# Single swaps in a minibinder against *Algoriphagus* TonB

The target is the energy transducer TonB from *Algoriphagus*.

Target sequence: MRILILICFAFLTYNVKAQSEKIYDYSNPSLTIKPAPSEEFEIWLKENNQKLGVKAPYSSKKGTKVTLVFIVDENGRIQNPKIWRGIGQGYDEYAYELIKSNPNYWISGKTDASNVKTEVYYQLDFMKNNNSIRTKENDLMK

Starting minibinder: SSELEQFRREVARDAREAYAGESPEAGRAFEERLARFEREAAGLSPRERLRAFFREAFAFARENS

Structure prediction before any mutation:
Amino acid sequence: MRILILICFAFLTYNVKAQSEKIYDYSNPSLTIKPAPSEEFEIWLKENNQKLGVKAPYSSKKGTKVTLVFIVDENGRIQNPKIWRGIGQGYDEYAYELIKSNPNYWISGKTDASNVKTEVYYQLDFMKNNNSIRTKENDLMK
Amino acid sequence: SSELEQFRREVARDAREAYAGESPEAGRAFEERLARFEREAAGLSPRERLRAFFREAFAFARENS
């Protein structure tokens, strides 16, 4: 009795831990809800970008768009943000700090029963002043 | 790295002008924040200094919105 209960408990805890460590690709068909920025997150970006007045990179040969990659966790928090594709000249550092300083949560990705970690490629377009989620493949193709 | 310092100085200059245009009090408060930043960030690399500059600038913007 006790040995079987301990084995079942260990099995259940192992499976819960393994599932909690999984990171889903944004395009994974198991996601019934895709991660997305909240309206508050987007409003904050717009307002703080406007306050600093950082000018669009008019003459950049590397383009006008910066893409970050990060994990949106089960609680909607951004984890491990990095510049995935940058344009240099200070814009990568600006984009990094703009995203990292945002106090607002994302909507988590979900499978059937639970919130999950999802890897997200998030693009800031400094020319058009819009933001979008990209797939890794689409961002590489530009 | 001189490119990153130039970018930081250009953003700071434009921000100074913007805050001073809002009010003398906002301009002075921003200058005091910049002076503190320059002392605290002196030992950082240009990239880290630029990141620290933006952290301070966003904090200032929140406090003075």

All structures and outcomes here are computed predictions, and none has been measured in a laboratory.

## 1. Phe7Asp

Phe7, in the binder's first helix, rests against the target's Val54, Gly90 and Tyr91. With aspartate in its place, the variant ranks far lower than the starting design. No reliable binding pose emerges, probably because a short, charged side chain cannot cover this largely nonpolar patch.

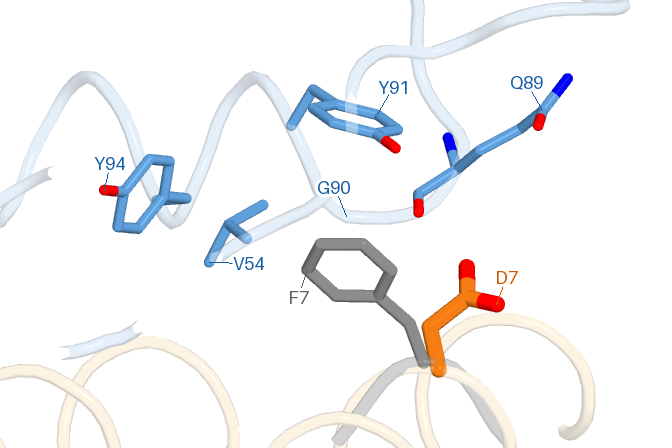
Phe7Asp, overlaid on the earlier pose, with the old side chain gray, the new one orange and target residues, including Val54, Gly90 and Tyr91, blue. Dashes in these pictures mark polar contacts in a single prediction; only those that persist from model to model count as bonds in the text.

## 2. Arg62Met

Arg62, in the binder's third helix, only grazes target Ser101. Methionine here is predicted to be severely damaging. The binder can no longer be placed with confidence, an effect that so faint a contact does not explain.

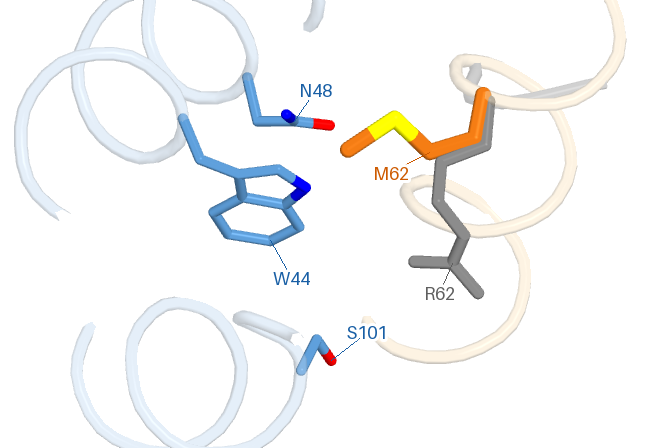
Arg62Met on the earlier pose, beside target Trp44, Asn48 and Ser101.

## 3. Arg51Ser

Binder Arg51 lies in the third helix, against target Glu93, Tyr96 and Glu97. The serine variant scores above the start and becomes the working design. Ser51 hardly reaches the two glutamates, but binder Arg62 gains a hydrogen bond to the target's Ser101 backbone and packing against Pro103. Removing bulk may let the helix settle more favorably.

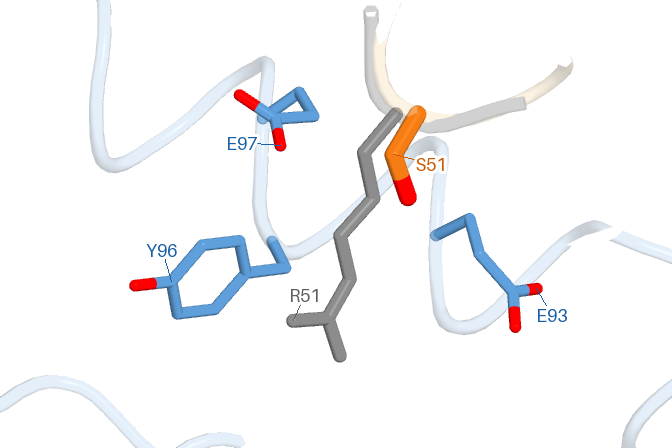
Arg51Ser with target Glu93, Tyr96 and Glu97.

## 4. Phe54Trp

In the third helix, Phe54 sits among target Leu52, Glu93, Tyr94 and Glu97. Tryptophan is expected to reduce affinity sharply relative to the working design. It trades Glu93 for target Val54, which binder Phe7 and Val11 cease to touch. The larger ring may crowd out the first helix.

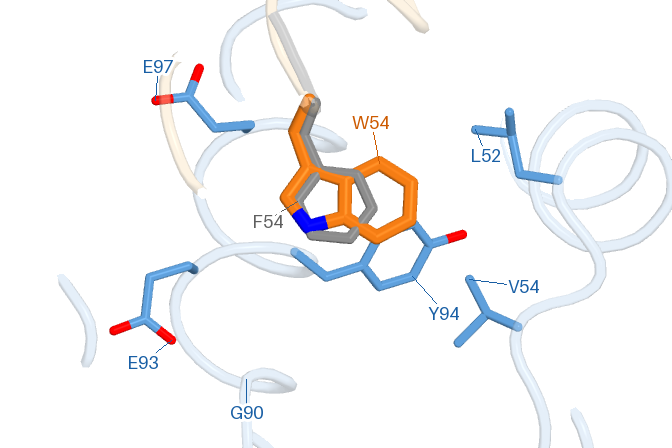
Phe54Trp among target Leu52, Val54, Tyr94 and Glu97.

## 5. Phe7Met

This swap replaces the first-helix ring that covers target Val54, Gly90 and Tyr91. The variant scores far below the working design. Met7 meets a different part of the target, Ala10, Thr13 and Tyr14, and binder Val11, Phe54 and Arg55 lose contacts. Holding the original pose seems to take a flat ring as well as hydrophobicity.

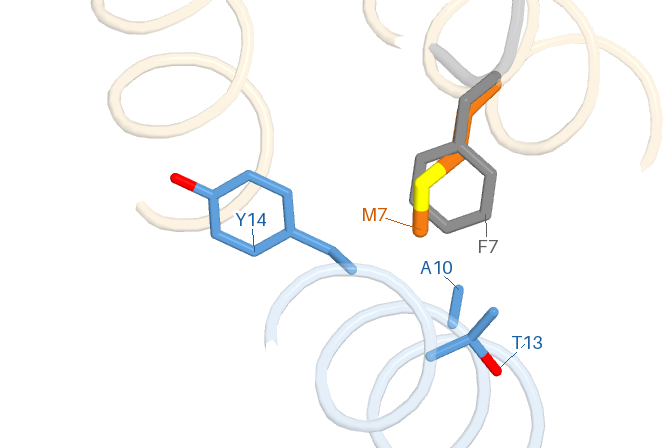
Phe7Met near target Ala10, Thr13 and Tyr14, with the old binder overlaid on the new pose.

## 6. Glu22Gln

Glu22, late in the first helix, forms a salt bridge with target Lys51. Its neutral counterpart ranks much lower than the working design. Gln22 merely brushes the lysine, and binder Phe58 loses target Trp44. The charge pair probably helps to steady this particular design.

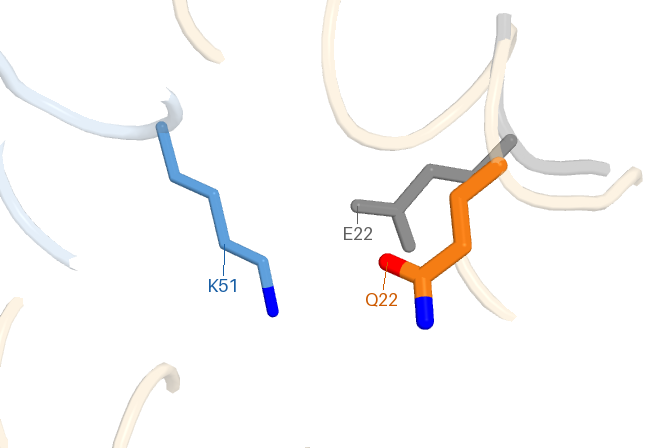
Glu22Gln beside target Lys51.

## 7. Phe54Asp

Aspartate replaces the third-helix ring lying against target Leu52, Glu93, Tyr94 and Glu97. A large drop in affinity is predicted. The complex has no dependable pose, plausibly because the swap removes closely fitted packing and puts a negative charge near two glutamates.

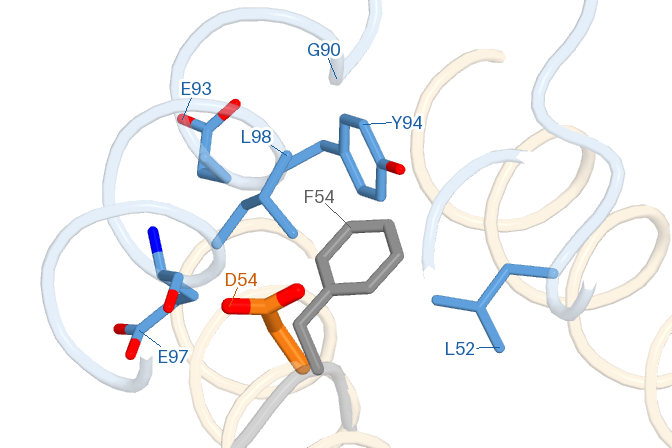
Phe54Asp on the earlier pose, among target Leu52, Glu93, Tyr94 and Glu97.

## 8. Phe58Val

Phe58, in the third helix, contacts target Trp44, Asn48, Leu52, Tyr94, Glu97, Leu98 and Ser101. With valine, the variant ranks lower than the working design. Val58 reaches only Trp44 and Ser101, while other binder contacts with target Val54 and Leu52 disappear. Valine is probably too small to fill the pocket.

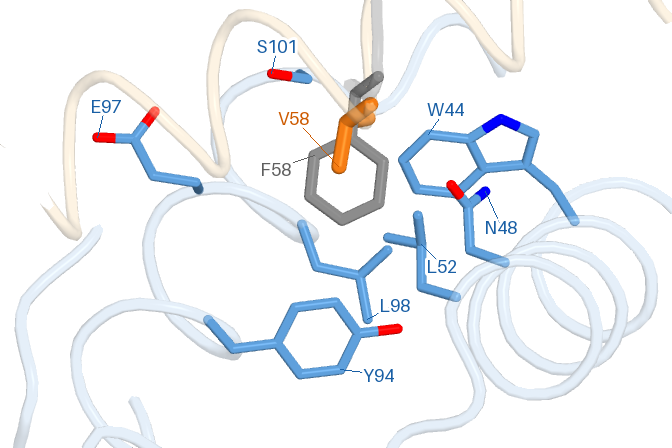
Phe58Val with target Trp44, Leu52, Tyr94, Leu98 and Ser101.

## 9. Ala18Val

Ala18, in the first helix, makes only marginal contact with target Lys51. Valine is predicted to be advantageous and joins Ser51 in the working design. Val18 packs against the lysine, although binder Val11 loses target Val54. The added methyl groups likely suit the hydrocarbon stretch of the lysine side chain.

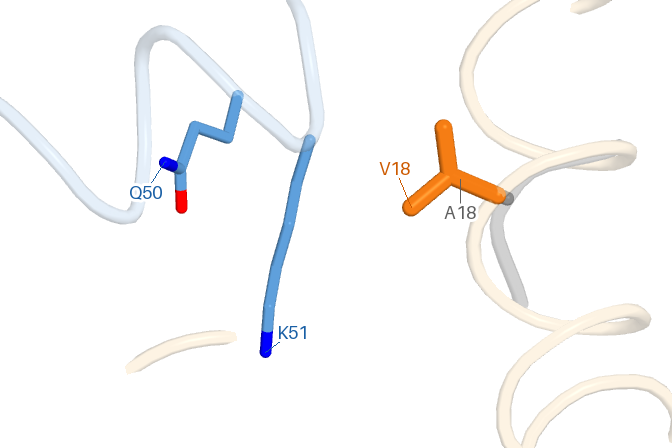
Ala18Val beside target Gln50 and Lys51.

## 10. Leu4Ser

Near the start of the first helix, Leu4 leans on target Gln89. Swapping it for serine ranks the variant far lower than the working design. Its placement on the target becomes uncertain. Leucine may both cover this edge of the site and stabilize the helix better than serine does.

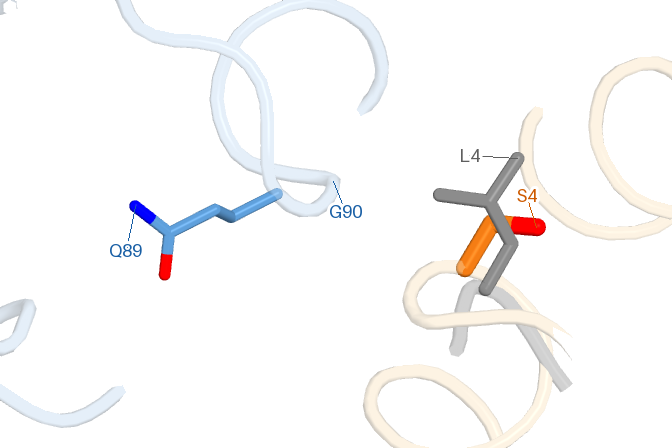
Leu4Ser on the earlier pose, near target Gln89 and Gly90.

## 11. Val11Arg

Val11, midway along the first helix, now touches target Leu52. Arginine is expected to enhance affinity, and the swap is carried forward. Arg11 keeps that contact and hydrogen-bonds to the backbone of target Leu52 and Gly53. Binder Asp14 gains packing on both, and Glu3 on target Gln89.

Arginine's reach to backbone carbonyls probably outweighs two losses: binder Glu22's salt bridge to target Lys51, and binder Ala57's contact with Leu52.

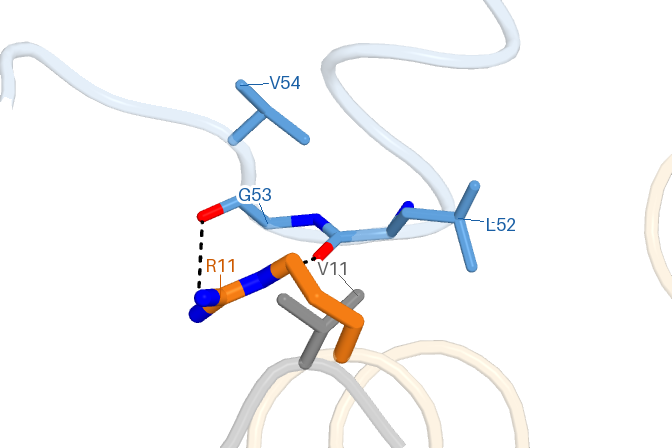
Val11Arg with target Leu52, Gly53 and Val54.

## 12. Phe58Trp

Binder Phe58 occupies the pocket that includes target Trp44, Leu52, Tyr94 and Leu98. The tryptophan variant scores far below the working design. Trp58 touches the same residues and binder Phe7 gains Tyr94, but binder Asp14 and Phe53 lose Leu52, and Ala15 loses its backbone hydrogen bond to target Lys51. The extra bulk may push neighboring surfaces apart.

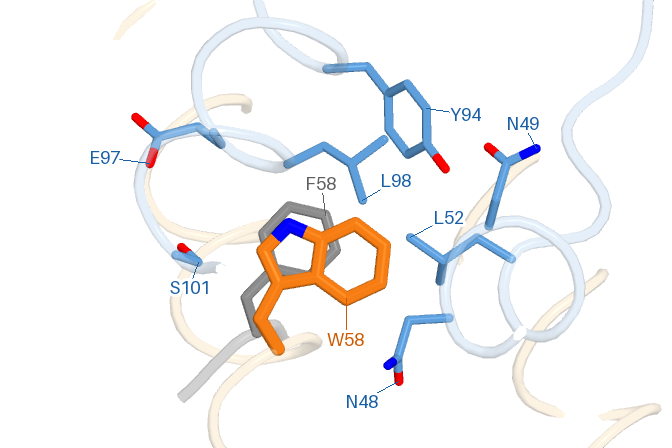
Phe58Trp among target Asn48, Leu52, Tyr94 and Leu98.

## 13. Phe58Ser

Serine replaces the same binder ring, whose contacts extend from target Leu52 to Ser101. This swap is predicted to be damaging. Ser58 makes only a hydrogen bond to Ser101, and Leu52 gains binder Ala57 while losing Asp14. As with valine, a small side chain apparently cannot make up for the ring's packing.

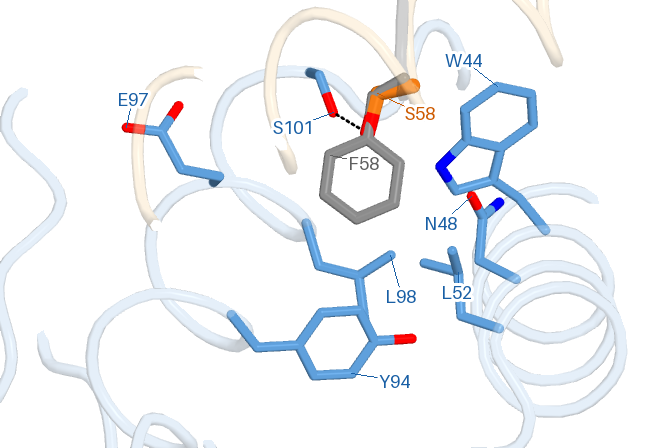
Phe58Ser with target Trp44, Leu52, Leu98 and Ser101.

## 14. Arg11Thr

From the first helix, Arg11 hydrogen-bonds to the target backbone at Leu52 and Gly53. The threonine variant ranks lower than the working design. Thr11 still touches Leu52 but, like valine, seems too short to form those bonds. Binder Asp14 and Phe53 also lose Leu52, and Ala15 its bond to target Lys51.

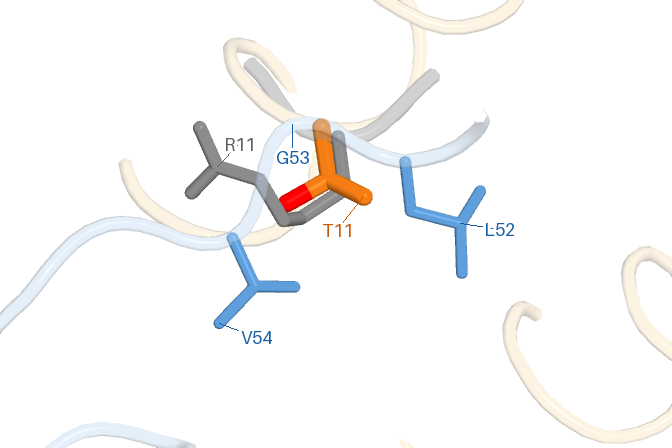
Arg11Thr beside target Leu52, Gly53 and Val54.

## 15. Asp14Asn

Asp14, in the first helix, lies against target Leu52 and Gly53. Asparagine is predicted to be tolerated, ranking about level, so the working design keeps aspartate. Asn14 retains both contacts and adds hydrogen bonds to the backbone of target Gln50 and Lys51. These may simply replace bonds to water, with little net gain.

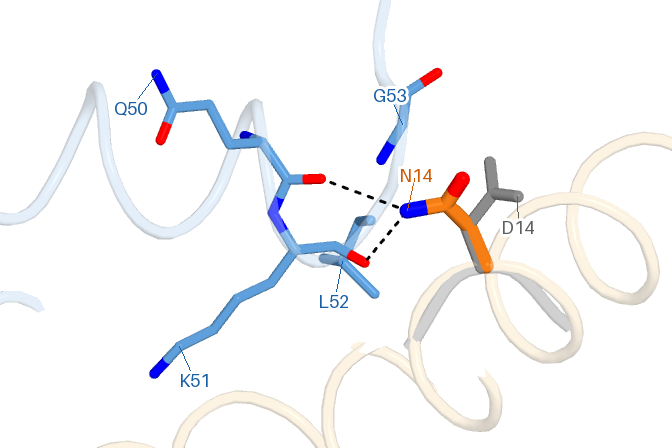
Asp14Asn with target Gln50, Lys51, Leu52 and Gly53.

## 16. Ala15Phe

The backbone of Ala15, in the first helix, hydrogen-bonds to that of target Lys51. With phenylalanine, the variant scores below the working design. Phe15 packs against target Leu52 instead, binder Arg11 and Asp14 lose target Gly53, and Tyr19 loses Lys51. The ring likely prevents the helix from approaching closely.

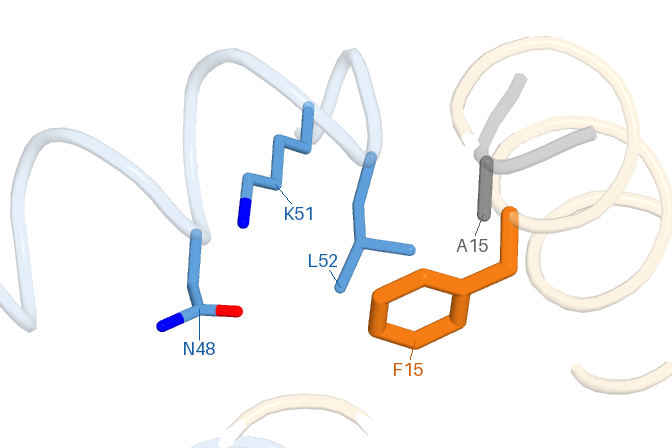
Ala15Phe near target Asn48, Lys51 and Leu52.

## The final design and the target's preferences

The best design overall, Val11Arg/Ala18Val/Arg51Ser, ranks far higher than the start and has a confidently predicted interface.

Final sequence: SSELEQFRRERARDAREVYAGESPEAGRAFEERLARFEREAAGLSPRERLSAFFREAFAFARENS

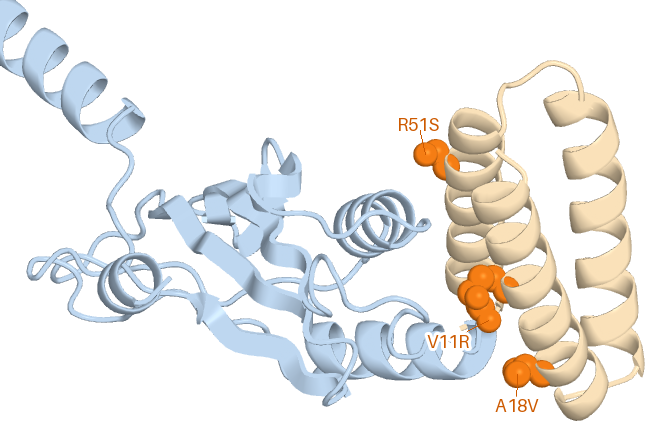
The final complex, with the target pale blue, the binder pale orange and the Val11Arg/Ala18Val/Arg51Ser side chains as orange spheres.

The predictions favor an interface built on three binder phenylalanines: Phe7 on target Gly90 and Tyr91, Phe54 against Leu52 and Tyr94, and Phe58 in the pocket lined by Trp44 and Leu98. Every replacement tried at these positions ranks lower, and at 58 enlarging the side chain costs more than shrinking it. At the edges, binder Leu4 is preferred to serine, and Arg62 to methionine.

Facing target Lys51 to Gly53, the favored binder has a long hydrogen-bond donor at position 11, a small residue at 15 and a modest nonpolar one at 18, while 14 accepts aspartate or asparagine. Glutamate outranks glutamine at 22 where tested, although the final design lacks its salt bridge. Binder Arg47 and Arg55 pair with target Glu93 and Glu97 but remain untested, and serine outranks arginine between them at 51.

The predictions argue against acidic residues at binder positions 7 and 54, tryptophan at 54 and 58, and a bulky ring at 15, where the two backbones meet.